# Designing a minibinder against a bL12 domain protein

The target is a large ribosomal subunit protein bL12 C-terminal domain-containing protein from Dictyobacter, and the sequence shown may be just one domain of it. Its site is mostly helical, with some loops. The 91-residue binder meets it mainly through its second helix, with help from its first.

Target sequence: MHIFGGFKNRSQQWEPEKPSFTSLQEEIVWDLTYKGKIFAIKTYRVRTGVGLREAKQAVESIERELKAAANPYMDTDKLQSMVQAGQKLQAIKYYREMTGVGLKEAKEAVDWLGASLCNR

Starting binder: SKKKKIKKKIKELKEEVKDLKKELKELKKKFKSLDNQVKNIKKNQDPNSPEVKRKIRALQQQMLNTFPEMPPVTQEIAELKVEIFMLKLQL

Nothing here was measured: all structures and effects on binding are computed. Each mutant is built from and compared with the parent, the best design so far. All mutations are in the binder.

## 1. Phe67→Val

The model predicts impaired binding for Phe67→Val. In the parent, this second-helix ring rests against target Leu79, Ala109 and Leu113, while the mutant has no reliable placement. Valine is also hydrophobic, but probably too short to fill that patch. The parent stays.

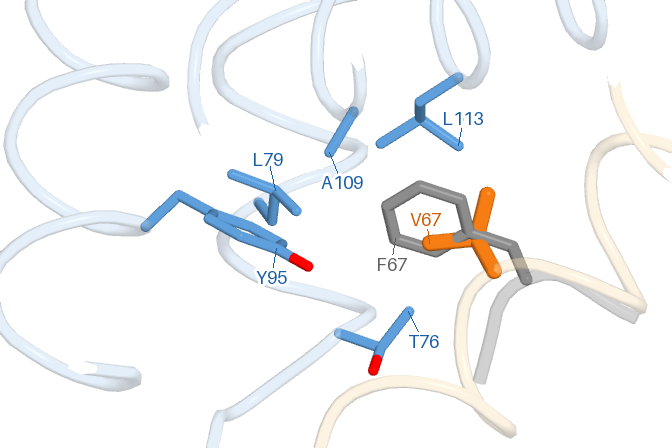
Phe67→Val overlaid on the parent's pose near target Leu79, Ala109 and Leu113, with the old side chain gray, the new one orange and target residues blue. Only one of the repeated predictions is pictured each time, with dashes for its possible hydrogen bonds; the text goes by what most predictions agree on, which may be fewer bonds.

## 2. Lys28→Arg and Pro71→Leu

With Lys28→Arg and Pro71→Leu, the complex is expected to form less readily. Lys28, in the first helix, lies against target Trp112 and forms a salt bridge with Glu105, while Pro71, in the second, touches target Met74. The mutant's binding mode is uncertain. Arginine keeps the charge and leucine removes proline's backbone constraint, but their effects cannot be separated. Both are dropped.

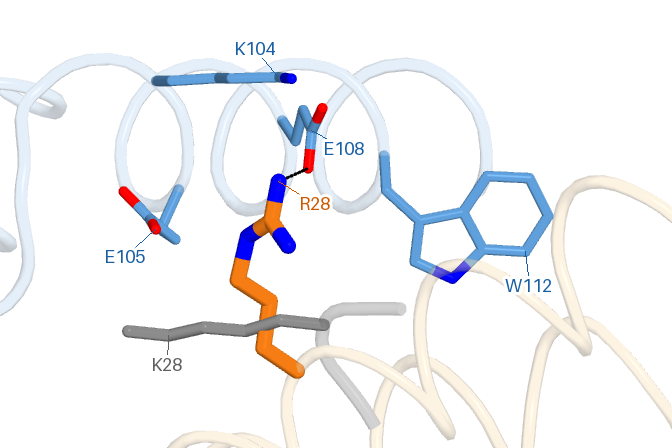
Lys28→Arg near target Glu105 and Trp112.

## 3. Met63→His

The Met63→His mutant is predicted to be less able to bind. Met63 lies over target Ala115 and Ser116, and with histidine the model finds no convincing arrangement. A flexible, nonpolar chain may fit over these small residues better than a rigid, polar ring. Methionine stays.

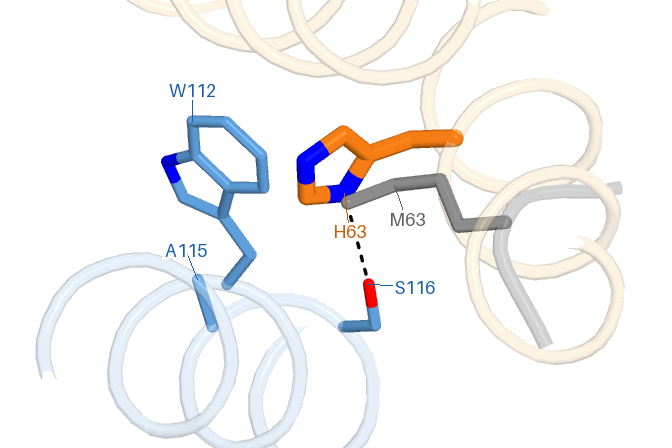
Met63→His near target Trp112, Ala115 and Ser116.

## 4. Leu64→Ile

For Leu64→Ile, the model points to weaker binding. Leu64 contacts target Ser116, Leu117 and Arg120, but the mutant cannot be positioned with confidence. The two side chains are equal in size, so shape may matter: isoleucine branches closer to the backbone. The parent is retained.

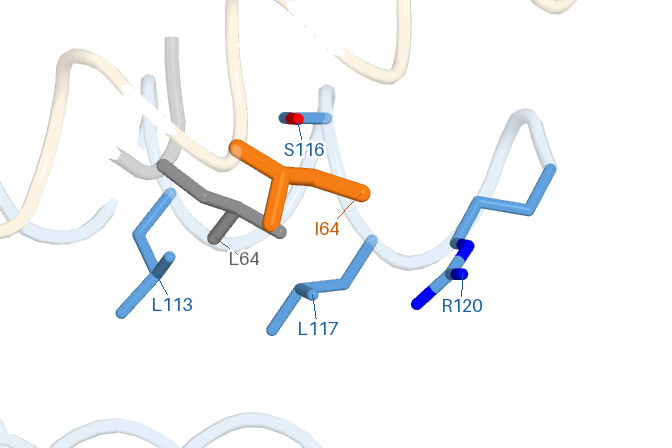
Leu64→Ile near target Ser116, Leu117 and Arg120.

## 5. Leu64→Gly

If the binder carries Leu64→Gly, the complex should form less readily, by the model's estimate. Again no dependable pose emerges. Glycine removes the side chain and tends to loosen helices. Both results at this position suggest that leucine's particular shape suits the surface around target Leu117, and it stays.

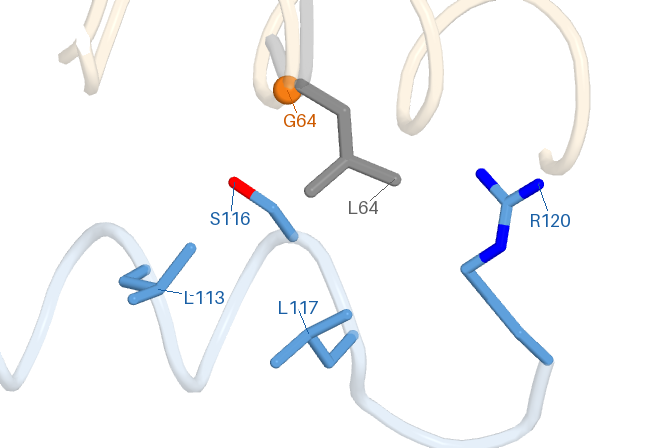
Leu64→Gly overlaid on the parent's pose near target Ser116, Leu117 and Arg120.

## 6. Pro68→Lys

Pro68→Lys is predicted to leave the binder better able to bind. Proline sits against target Thr76, whereas lysine only grazes Thr76, Asp77 and Gln80. Such light contacts do not explain the gain, though a positive charge near Asp77 or a more regular helix could contribute. This mutant becomes the parent.

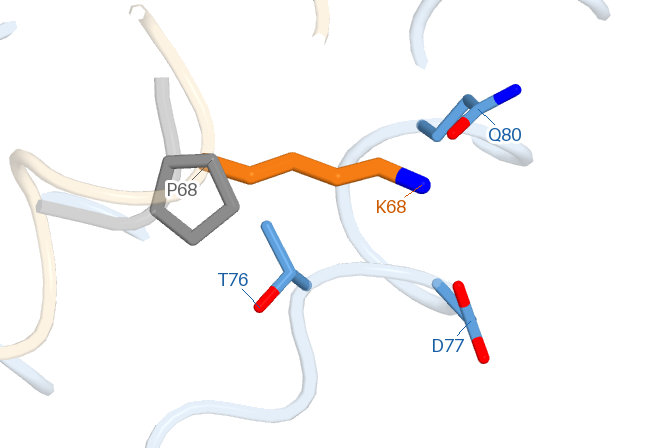
Pro68→Lys near target Thr76, Asp77 and Gln80.

## 7. Glu79→Lys

The model predicts greatly improved binding for Glu79→Lys. Glutamate, farther along the second helix, only brushes target Ala69, Asn71 and Pro72. Lysine rests on Ala69 and hydrogen-bonds to the backbone of Ala69 and Asn71. Exposed carbonyl oxygens at a target helix's end plausibly welcome an amine more than a carboxylate.

Elsewhere, binder Lys68 gains a hydrogen bond to target Gln80, and binder Pro72 and Glu76 engage target Tyr73, so the benefit may be spread out. Lys79 is carried forward.

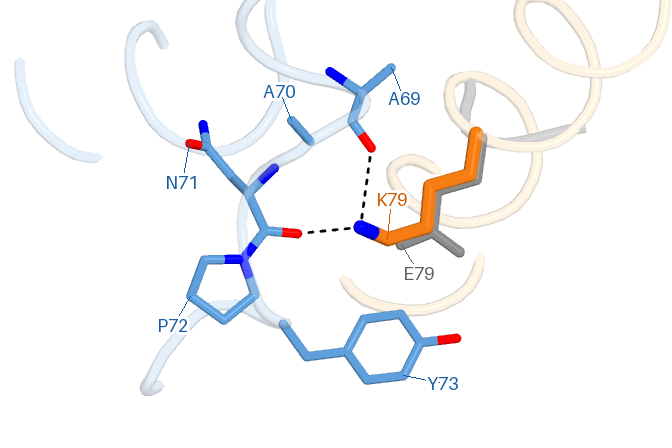
Glu79→Lys near target Ala69, Asn71 and Pro72, with the old binder overlaid on the new pose.

## 8. Thr74→Val

With Thr74→Val, the complex is expected to form about as readily. Both side chains contact target Thr99 and are similar in shape, so the hydroxyl appears dispensable. Binder Leu89 also picks up a contact with target Trp30, without a clear net benefit. The parent keeps threonine.

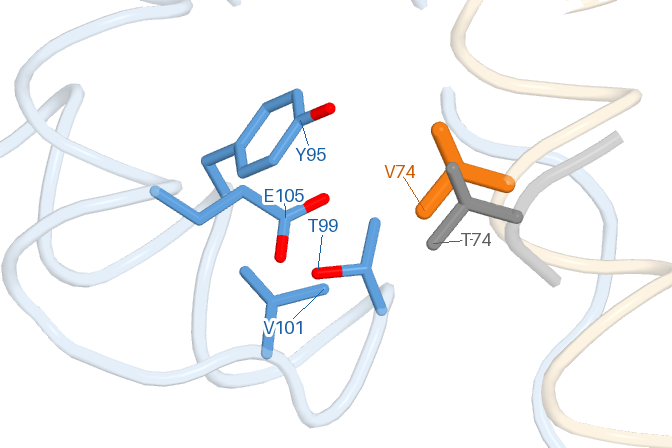
Thr74→Val near target Tyr95, Thr99 and Val101.

## 9. Lys28→Phe

The Lys28→Phe mutant is predicted to be far less able to bind. In this parent, Lys28 leans on target Trp112, and phenylalanine leaves the placement in doubt. An aromatic neighbor for tryptophan sounds attractive, but the ring may fit poorly where a slender, flexible chain lay. Lysine stays.

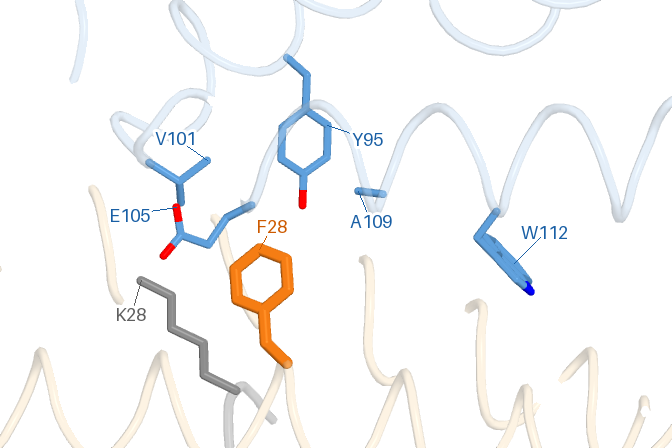
Lys28→Phe near target Glu105, Ala109 and Trp112.

## 10. Phe85→Arg and Leu89→Ile

For Phe85→Arg with Leu89→Ile, the model indicates improved binding. Near the end of the second helix, Phe85 contacts target Glu26 and Val29. Arginine keeps the Val29 contact, hydrogen-bonds to Gln25 and forms a salt bridge with Glu65. Leu89 scarcely reaches target Trp30, whereas isoleucine nestles against Phe21, Glu26, Val29 and Trp30.

Binder Lys88 also meets target Glu26, while Lys79 loses its hydrogen bond to target Ala69. Charge pairing and fuller hydrophobic packing could both help, but neither mutation is tested alone. Both enter the parent.

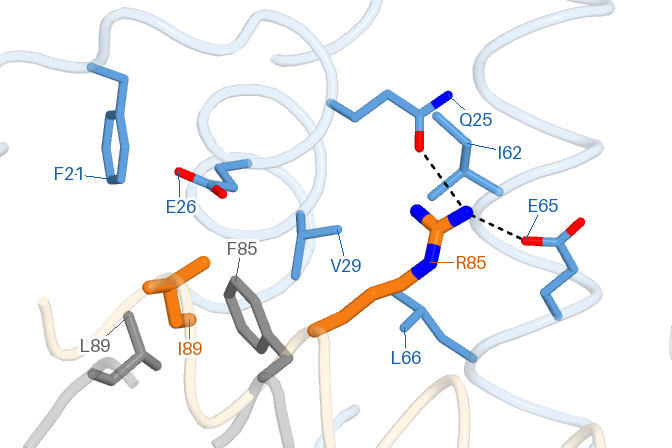
Phe85→Arg and Leu89→Ile near target Phe21, Glu26, Val29 and Glu65.

## 11. Phe31→Tyr and Gln75→Ile

If the binder takes Phe31→Tyr and Gln75→Ile, the complex is predicted to form much less readily. First-helix Phe31 lies against target Trp112 and Ser116. Tyrosine keeps only Trp112, adding a hydrogen bond to its backbone. Second-helix Gln75 hydrogen-bonds to the backbone of target Pro72, Met74 and Met98 and contacts Tyr73, Met74 and Thr99. Isoleucine cannot make those bonds and touches just Pro72 and Thr99.

Binder Lys68 also loses its salt bridge to target Asp77 and its bond to Gln80. The lost polar contacts are a plausible cause, though neither mutation is isolated. Both are discarded.

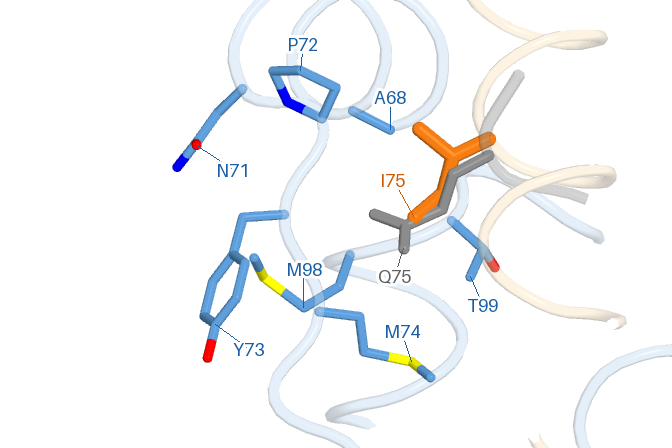
Gln75→Ile near target Pro72, Met74, Met98 and Thr99.

## 12. Gln60→Glu

Gln60→Glu is expected to leave the binder about as able to bind. Glutamine skims target Ala115 through Cys118, and glutamate rests on Cys118. This position seems peripheral enough to tolerate a negative charge. The parent is unchanged.

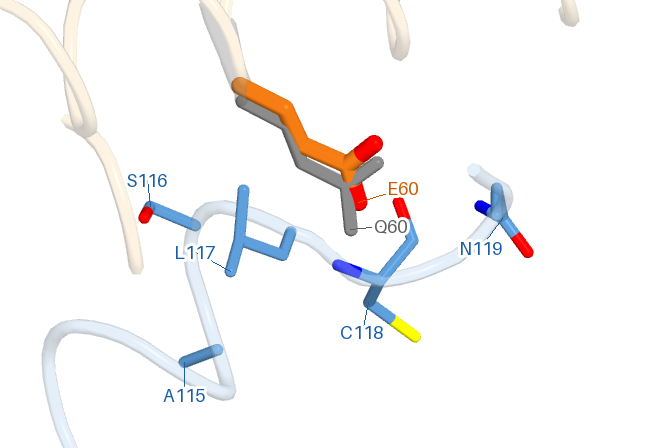
Gln60→Glu near target Ala115, Ser116, Leu117 and Cys118.

## 13. Phe31→Lys

The model predicts impaired binding for Phe31→Lys. Lysine still touches target Trp112 but no longer Ser116, and binder Lys28, Lys32 and Met70 all lose contact with Trp112. Binder Asp35 gains a hydrogen bond and packing there, and Gln60 bonds to the backbone of target Ala115, apparently without compensating. The phenyl ring may organize the cluster around the tryptophan, and it stays.

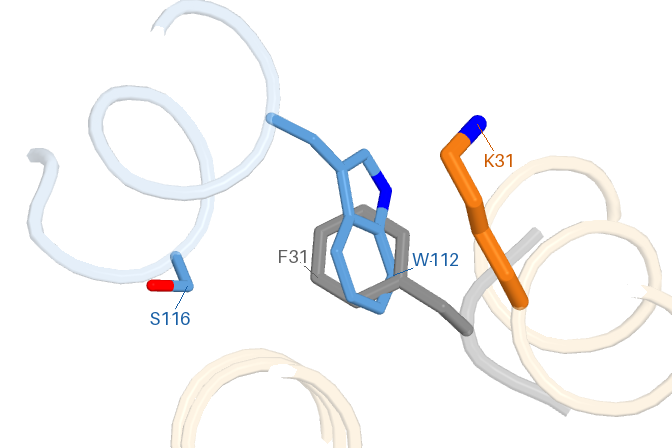
Phe31→Lys near target Trp112 and Ser116.

## 14. Phe31→Ala and Gln75→Asn

With Phe31→Ala and Gln75→Asn, the complex is expected to form far less readily. No trustworthy pose is found. Alanine removes the ring beside target Trp112, and asparagine shortens the amide's reach toward target Pro72, Met74 and Met98. Either or both could be responsible, and neither is kept.

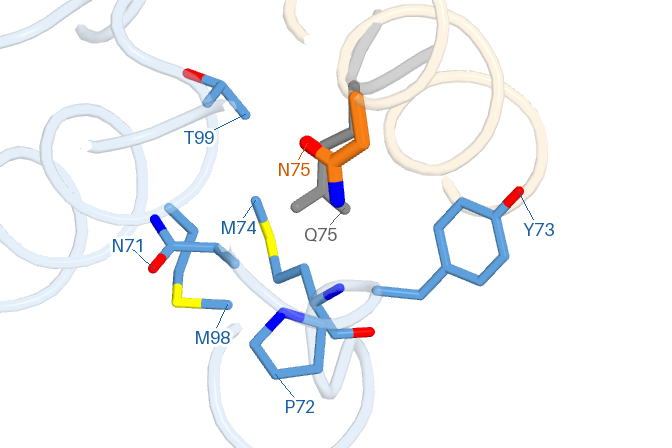
Gln75→Asn overlaid on the parent's pose near target Pro72, Met74 and Met98.

## 15. Gln75→Ala

The Gln75→Ala mutant is predicted to be much less able to bind. Alanine touches only target Pro72 and makes none of glutamine's hydrogen bonds. Binder Pro72 also loses target Tyr73, and Ile89 loses target Val29, although Gln60 gains a bond to target Ala115. This single mutation isolates position 75 and suggests that its amide anchors the target's loop. Glutamine stays.

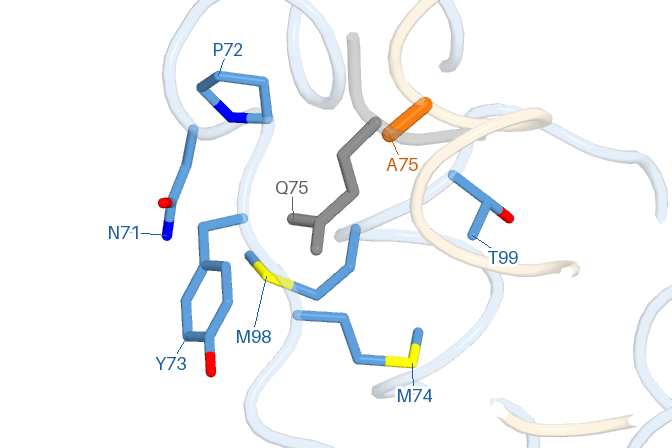
Gln75→Ala near target Pro72, Tyr73, Met74 and Met98.

## 16. Gln75→Asn and Glu76→Trp

For Gln75→Asn with Glu76→Trp, the model indicates greatly impaired binding. Asparagine hydrogen-bonds to the backbone of target Ala68 and Met98 but misses Pro72 and Met74. Glu76 only grazes target Tyr73, and tryptophan finds no lasting contact. Binder Lys68, Pro71 and Pro72 also lose interactions with target Gln80, Thr76 and Tyr73, respectively. A shorter amide may not span the loop, though tryptophan could share the blame. The parent stands.

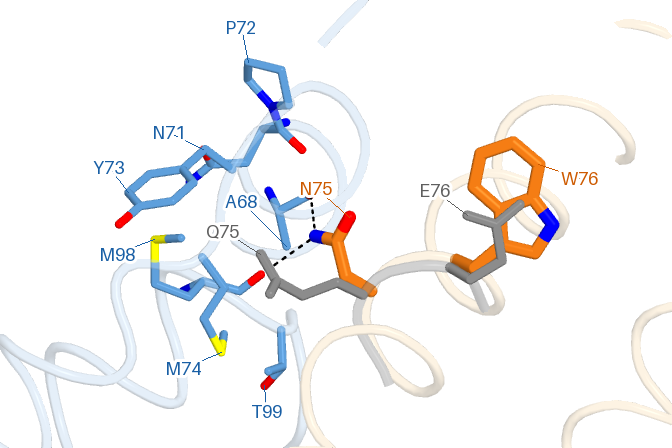
Gln75→Asn and Glu76→Trp near target Ala68, Pro72, Tyr73 and Met98.

## The resulting design

The best design is mutant 10, carrying Pro68→Lys, Glu79→Lys, Phe85→Arg and Leu89→Ile. It is predicted to bind far better than the starting design, and its interface is modelled with confidence.

Final binder: SKKKKIKKKIKELKEEVKDLKKELKELKKKFKSLDNQVKNIKKNQDPNSPEVKRKIRALQQQMLNTFKEMPPVTQEIAKLKVEIRMLKIQL

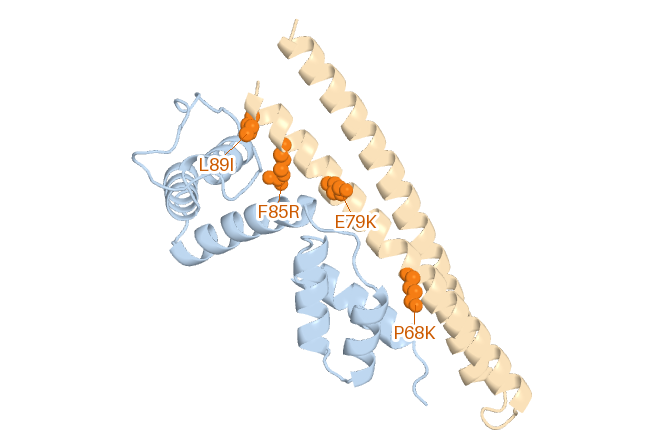
The whole final complex, with the target pale blue, the binder pale orange and side chains that differ from the start as orange spheres.

## What this target wants

The predictions favor well-fitted nonpolar side chains on the binder: Phe67 against target Leu79, Ala109 and Leu113, Met63 over Ala115 and Ser116, and Leu64 beside Leu117. Around target Trp112, they favor binder Phe31 with a flexible lysine at position 28.

Among polar contacts, they favor Gln75 for bonding to the target backbone, Lys68 near target Asp77 and Gln80, and lysine over glutamate at position 79, beside target Ala69. Arg85 and Ile89 are favored as a pair, the first reaching target Glu65 and the second covering Phe21, Val29 and Trp30.

The computed results argue against shrinking binder Phe67 or Gln75, reshaping Leu64, or placing histidine at 63, lysine at 31 or phenylalanine at 28. Positions 60 and 74 appear to tolerate the similarly shaped replacements tried.